The target was the capsular polysaccharide synthesis enzyme Cap8N from Staphylococcus, or possibly one domain of it.

Target sequence: MAKHILITGSSGYVGSHLADSLEQLGNKVSRLNVKNTLWKELDFKQYDAIIHTAALVHNNDPNAQLAEYFRVNMHLTFNLAMEAKKCGVKHFVFMSTMAVFGEDGKIGEMVELTNPTNLKPVTNYGISKAKAEAKIREIADDNFKVAIIRPPMIYGVGSPGNFTKLIKVAKRLPIIPNLSNARSALYIKHLEQFVNEIIKHEMTGIYHPKDKFEFNTTKVVTEIRKNEHKNTFLLPIPKAMYPILNKFRVISKIYGNLVYAKSLYAHESKVAIDNQKFETIIKDIMNKY

Starting minibinder: MSSSSDRQRGRAIFVRHVSSLFLFLSEDDDEDSPLVRRFRRFLEATVARLAAELGDDPLTEAEAEALLARYAERTGGFRVVDPDPFR

Structure prediction before any mutation:
Amino acid sequence: MAKHILITGSSGYVGSHLADSLEQLGNKVSRLNVKNTLWKELDFKQYDAIIHTAALVHNNDPNAQLAEYFRVNMHLTFNLAMEAKKCGVKHFVFMSTMAVFGEDGKIGEMVELTNPTNLKPVTNYGISKAKAEAKIREIADDNFKVAIIRPPMIYGVGSPGNFTKLIKVAKRLPIIPNLSNARSALYIKHLEQFVNEIIKHEMTGIYHPKDKFEFNTTKVVTEIRKNEHKNTFLLPIPKAMYPILNKFRVISKIYGNLVYAKSLYAHESKVAIDNQKFETIIKDIMNKY
Amino acid sequence: MSSSSDRQRGRAIFVRHVSSLFLFLSEDDDEDSPLVRRFRRFLEATVARLAAELGDDPLTEAEAEALLARYAERTGGFRVVDPDPFR
Repeated sequence: MAKHILITGSSGYVGSHLADSLEQLGNKVSRLNVKNTLWKELDFKQYDAIIHTAALVHNNDPNAQLAEYFRVNMHLTFNLAMEAKKCGVKHFVFMSTMAVFGEDGKIGEMVELTNPTNLKPVTNYGISKAKAEAKIREIADDNFKVAIIRPPMIYGVGSPGNFTKLIKVAKRLPIIPNLSNARSALYIKHLEQFVNEIIKHEMTGIYHPKDKFEFNTTKVVTEIRKNEHKNTFLLPIPKAMYPILNKFRVISKIYGNLVYAKSLYAHESKVAIDNQKFETIIKDIMNKY
Repeated sequence: MSSSSDRQRGRAIFVRHVSSLFLFLSEDDDEDSPLVRRFRRFLEATVARLAAELGDDPLTEAEAEALLARYAERTGGFRVVDPDPFR
């Protein structure tokens, strides 16, 4: 069944992928720029659903403050949702984040997220997203259905952030830390399928989608180098170094353990995703680099 | 055969690459503690010292990888350790 869907943040990685995927399924997709106030003049009555992906994620402005994150991620989100509801839009899908739980991961110790209501965000991004979630849930009802999606690290060809950093490491450095870890992650093509099902069935609630396998950072880098036909040297890391490494937030986000517990993702969804195998995903990604 | 010289250069390249790896992984870190600052300064000094010690001859990536491979073969550096599944 074809729908008319409004997507914010469609110039970003996630938003562009979702827009393209929904169009390929035969939906009409409108792309909204929310950086100016012209969106307030938009006639929302025409849309069956809104997917809100626009957000302030990383700000290179040295003067960026919590108030700017609140203005973009919380106030804009709530004002958009209120106008959509006022105009009779039936379905609002909010792209949230694993960051609302406030965990970077930990090397040498499993960090397992089990409670969907125990949010402890620590970054301005996570705090603002958690507050946005709370505000849009206040206005959800039978006539304004709300779905909140909290993905872990989203990865794929051209993805921003830590996955691209791993590709750079893999292409340039033959020596890789041999750290055993597990991280929940989500391939962009799996997110596309997940969101398509959310939209198709007008689903509501809070969702914690992830790939069926856990991201093992050492295996990811090794597999990337294998596709480049390069040797890999595994560096043993003494456990005595773990406390030092855990002091670095970026290293903890890459090599720490951080997973969604089965209780978070097995309960909430009948969403059918055609999950690809890890090696196939990496091969497909490296074919584009 | 100049295997002692090759081992010494392979070891130096290995340590430089490891130090560079951790500098790269930590370069955008917002942690501001004396321990983090001291550790980064140690890694920076190590990379600088080893760059000076590798001689006047800048190695290509292929040459460096060949020396690392010979060094790793003697230390078993191609081990792929299966990750412990979470729990």

All structures and changes in binding described here were computed, and none was checked by experiment.

## Mutant 1: L25V, L35D, D84N

Together, L25V, L35D and D84N were predicted to bind worse than the starting design. In the binder's first helix, L25 had rested against target I251 and Y255 and hydrogen-bonded to K165 through its backbone. L35 had no consistent contact, and D84 only grazed target S180. The shorter valine may have fallen short of the hydrophobic patch, but the mutant could not be placed reliably.

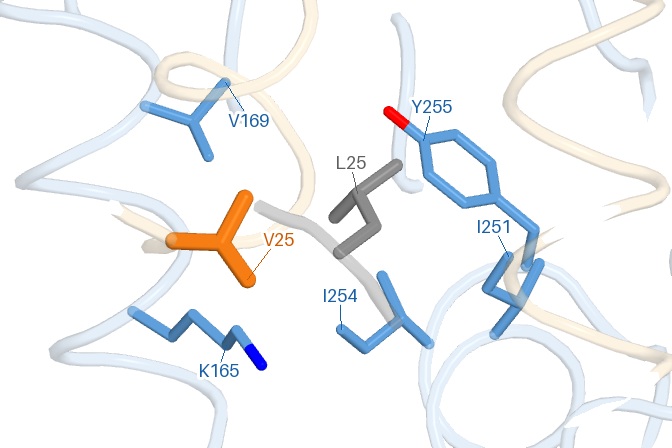
L25V, with the mutant laid onto the earlier pose, shows the old side chain in gray, the new in orange, and target residues including I251 and Y255 in blue. Dashes in these pictures mark polar contacts in a single prediction; the description keeps to bonds found in a majority of the models.

## Mutant 2: F24Q

With F24Q alone, the modelled interaction got weaker. F24, also in the first helix, had lain against target V169, with a backbone hydrogen bond to K165. Glutamine keeps that backbone, so losing the hydrophobic ring was the likelier cause, though the mutant's position was uncertain.

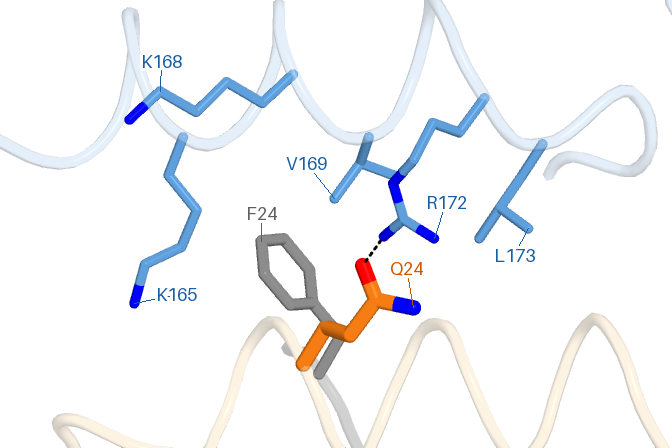
F24Q is shown with target K165, V169 and L173.

## Mutant 3: R87A

R87A was predicted to bind worse. This arginine, the binder's last residue, had no lasting partner on the target, and the mutant gave no dependable pose. The contacts did not explain the result.

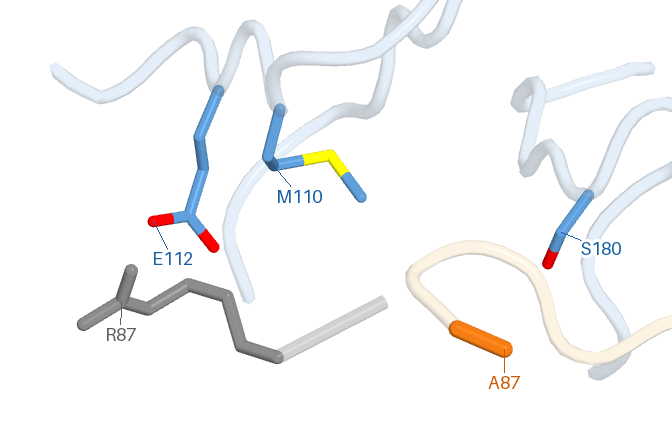
R87A, laid onto the earlier pose, is shown with target M110, E112 and S180.

## Mutant 4: E27K, E65M, F86S

Combining E27K, E65M and F86S weakened the modelled interaction and left the binding geometry unclear. Binder E27 had brushed target K165, so a lysine there may have been repelled. E65 had skimmed target N231 and F233, while F86 had leaned on M110 and A182, a hydrophobic contact serine would struggle to replace. Any of the three could have contributed.

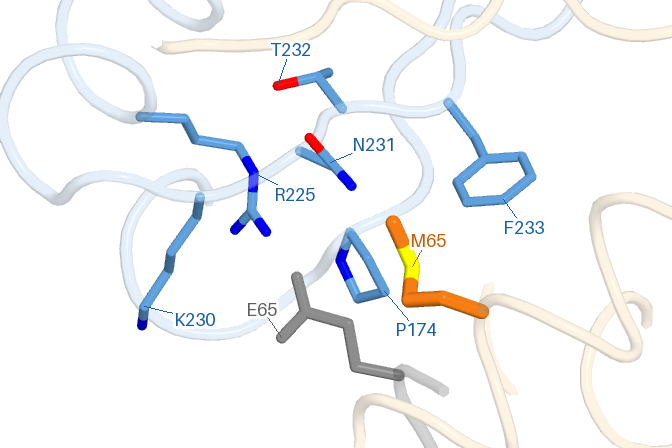
E65M is shown with target P174, N231 and F233.

## Mutant 5: F24Y, E31K, A69R

The mutant carrying F24Y, E31K and A69R was predicted to bind worse, so the starting design remained the best so far. Tyrosine added a hydroxyl to the ring that had met target V169. E31 had no regular contact, and arginine brought bulk and charge where A69 had just reached target F233. As with F24Q, a more polar residue 24 may have hurt, but there was no reliable pose, and the other mutations clouded the comparison.

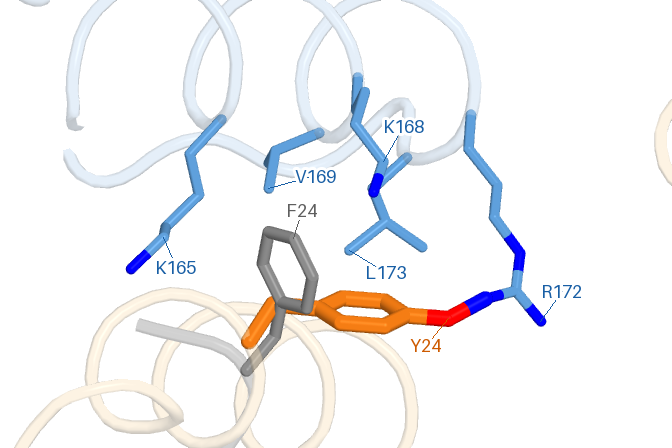
F24Y is shown with target K165, V169 and L173.

## Mutant 6: R16Q

R16Q strengthened the modelled interaction and became the best design so far. Neither residue at this first-helix position held a contact with the target. Elsewhere, binder E27 and D28 gained salt bridges to target K165, and L35 settled against K247. Removing a positive charge may have eased the approach to a surface rich in lysine and arginine.

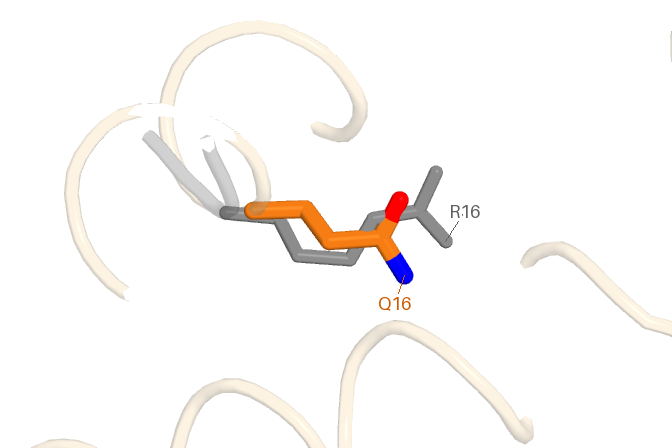
R16Q is shown with no target residue close enough to draw.

## Mutant 7: H17W, R38E

Adding H17W and R38E gave a design predicted to bind better, and both were kept. Tryptophan covered target P174 and I175 as histidine had, but with a larger ring. In the second helix, E38 lay against target I244, whereas R38 had no stable partner.

The binder also shifted. Its S20, F24 and D28 gained contacts with target L173, I254 and V250, respectively, while F14 left I175 and L235, and V18 left I175. The larger ring, the charge reversal or both may have favored this new seating.

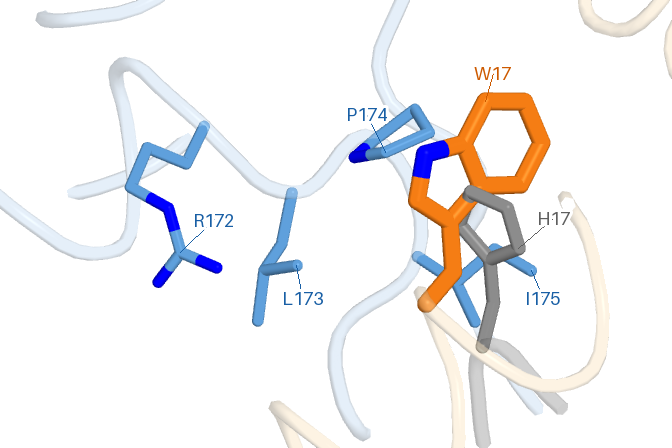
H17W is shown with target L173, P174 and I175.

## Mutant 8: D29E, G77F, V80L

With D29E, G77F and V80L, the modelled interaction got stronger, and all three were carried forward. E29, in a binder loop, preserved aspartate's contact with target F248 and its hydrogen bond to the R249 backbone. G77 had hardly reached target P236, whereas F77 lay against both L235 and P236. On the binder's strand, L80 kept the contact with target F233 and added N231. Binder F14 also returned to I175. The new hydrophobic coverage by F77 was a plausible source of the gain, though it was not tested alone.

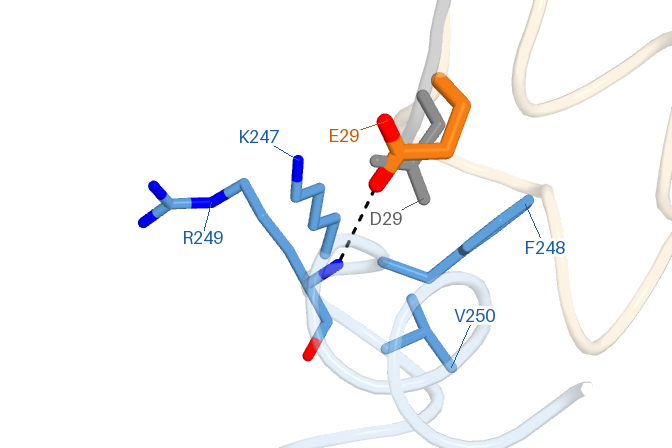
D29E is shown with target F248, R249 and V250.

## Mutant 9: F39K

F39K was predicted to bind far worse than the best design so far. From the second helix, F39 had nestled among target L245, F248 and I251. No trustworthy pose emerged with lysine, probably because it removed the ring and put a charge where the surroundings were hydrophobic.

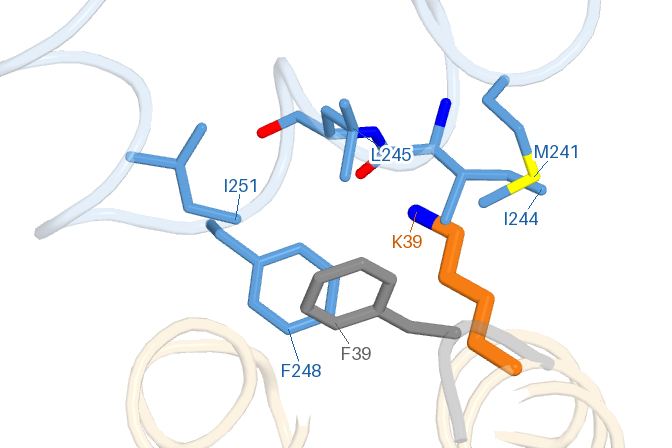
F39K, laid onto the earlier pose, is shown with target L245, F248 and I251.

## Mutant 10: L21I, A72P

After L21I and A72P, the modelled interaction was much weaker, and the binder's placement was uncertain. L21 had fitted against target L173 and P177, while A72 had only skirted F233. Isoleucine branches closer to the backbone and may have fitted poorly, while proline could have distorted the third helix. Neither mutation was retained.

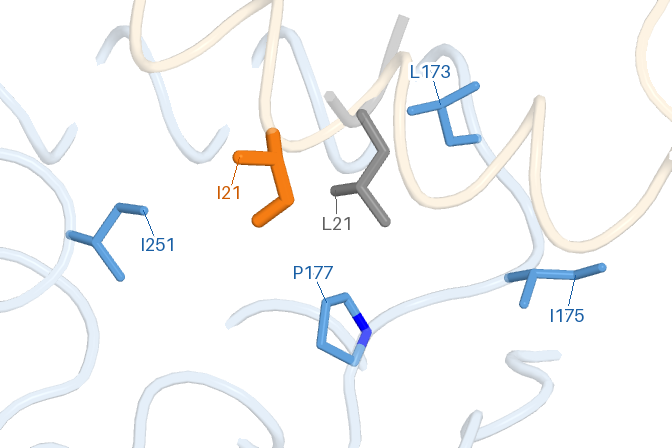
L21I is shown with target L173, P177 and I251.

## Mutant 11: L21G, L80Y

Pairing L21G with L80Y produced a mutant predicted to bind far worse, and it was dropped. Glycine gave up leucine's contacts with target L173 and P177 and merely grazed Y255. Y80 found no steady partner where L80 had met target N231 and F233. The pose moved, separating binder F14 from I175 and L25 from I251, and breaking the salt bridge from E27 to K165. Both replacements of L21 suggested that leucine's shape mattered, but each came with a second mutation.

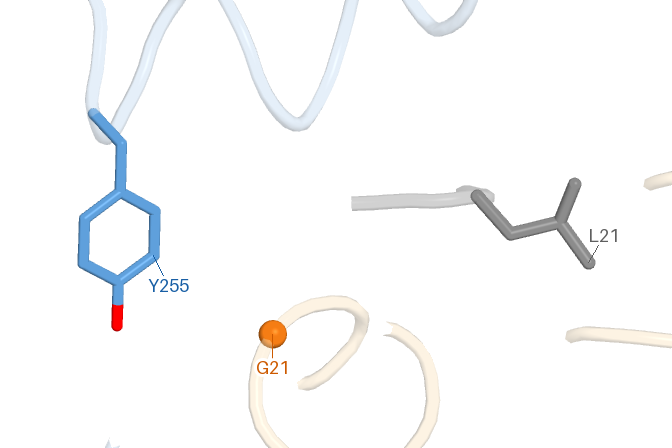
L21G is shown with target Y255, with the old binder laid onto the new pose.

## Mutant 12: L35V, F78Y

L35V with F78Y greatly weakened the modelled interaction, so neither was kept. Binder L35 had spanned target I244, K247 and F248, and F78 had sat among I175, F233 and L235. Valine may have been too short, or tyrosine's hydroxyl unwelcome among hydrophobic neighbors. Without a credible pose, both remained conjecture.

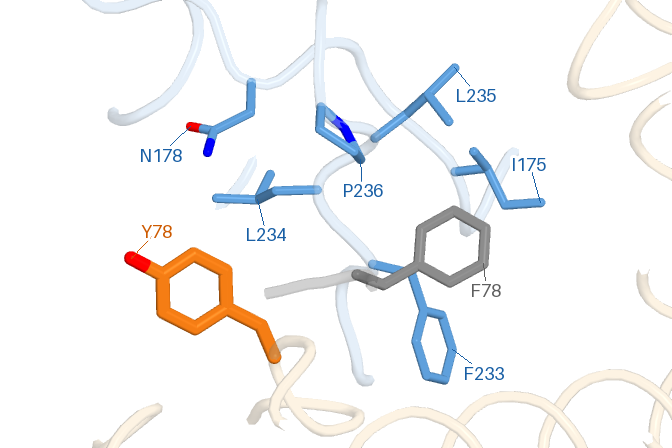
F78Y, laid onto the earlier pose, is shown with target I175, F233 and L235.

## Mutant 13: S20E

The single mutation S20E was predicted to bind better and became the best design so far. Serine had touched target L173. Glutamate kept that contact and extended from the first helix to R172, lying against it and forming a salt bridge. Its length and negative charge probably both suited this edge of the hydrophobic patch.

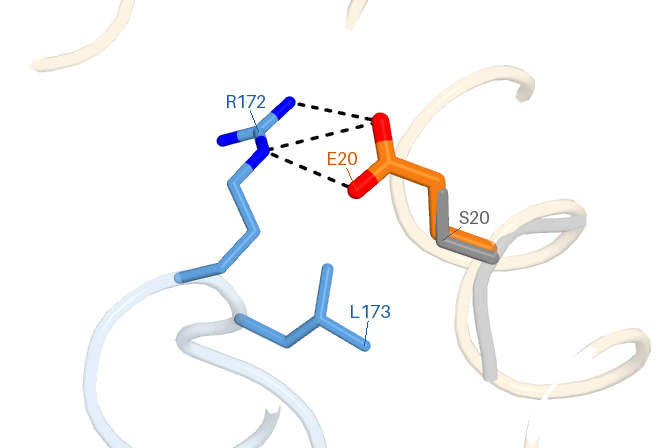
S20E is shown with target R172 and L173.

## Mutant 14: E29I, P83F

The modelled interaction got weaker with E29I and P83F, and both were discarded. I29 still met target F248, but its side chain could not hydrogen-bond to the R249 backbone. F83 retained proline's contacts with target K226, H229, K230 and N231 and added a backbone hydrogen bond to N231. Binder F39, meanwhile, lost I251. The losses at binder positions 29 and 39 may have outweighed the new bond.

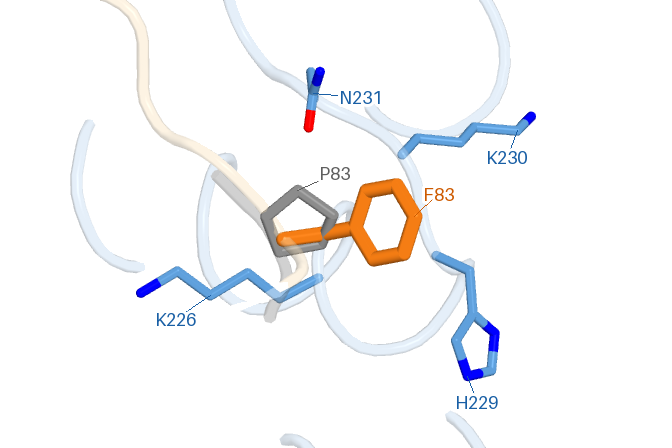
P83F is shown with target K226, H229, K230 and N231.

## Mutant 15: A48D, D82P

A48D and D82P together were predicted to bind better, and both were kept. Position 48, in the second helix, had no persistent contact before or after. Like aspartate, P82 only brushed target K226 and N231, and now K230 as well. Binder F78 gained L234, while F14 and W17 lost I175 and E65 lost F233. These contacts offered no clear explanation, though proline may have stiffened the loop after the strand.

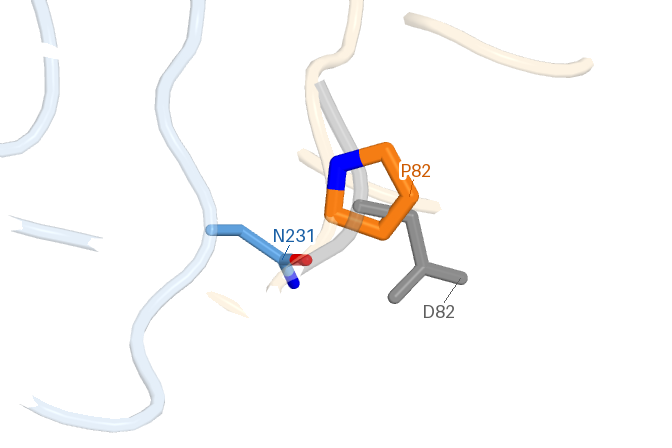
D82P is shown with target N231.

## The overall best design

Mutant 15 was the overall best and was predicted to bind far better than the start, with a confidently modelled interface. It carried R16Q, H17W, S20E, D29E, R38E, A48D, G77F, V80L and D82P.

Final sequence: MSSSSDRQRGRAIFVQWVSELFLFLSEDEDEDSPLVREFRRFLEATVDRLAAELGDDPLTEAEAEALLARYAERTGFFRLVPPDPFR

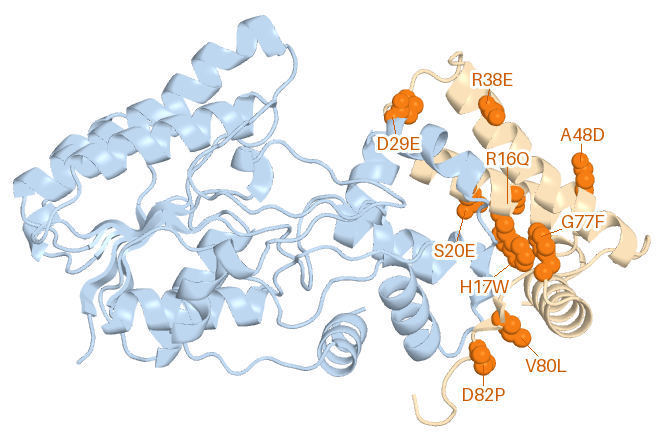
The final complex shows the target in pale blue, the binder in pale orange, and side chains that differ from the start as orange spheres.

## What the predictions favored

The predictions favored broad hydrophobic coverage of this target. In the binder's first helix, W17 and L21 covered target L173, P174 and P177, F24 met V169 and I254, and L25 met I251 and Y255. In the second, L35 and F39 covered the patch around target I244, L245 and F248. F77, F78 and L80 lay along target F233 to P236, while R79 and V81 paired backbone to backbone with L234 and T232. Single mutations directly supported phenylalanine at 24 and 39, while the case for the other hydrophobic choices rested on contacts and combined mutations.

Around the rim, the predictions favored acidic binder residues: E20 and E61 facing target R172, E27 facing K165, and aspartate or glutamate at 29 to accept a hydrogen bond from the R249 backbone. They argued against polar or charged replacements for the interface phenylalanines and, less certainly, against shortening or reshaping the contacting leucines. Removing a positive charge was favored at binder position 16 but not at 87, so charge alone was an incomplete guide.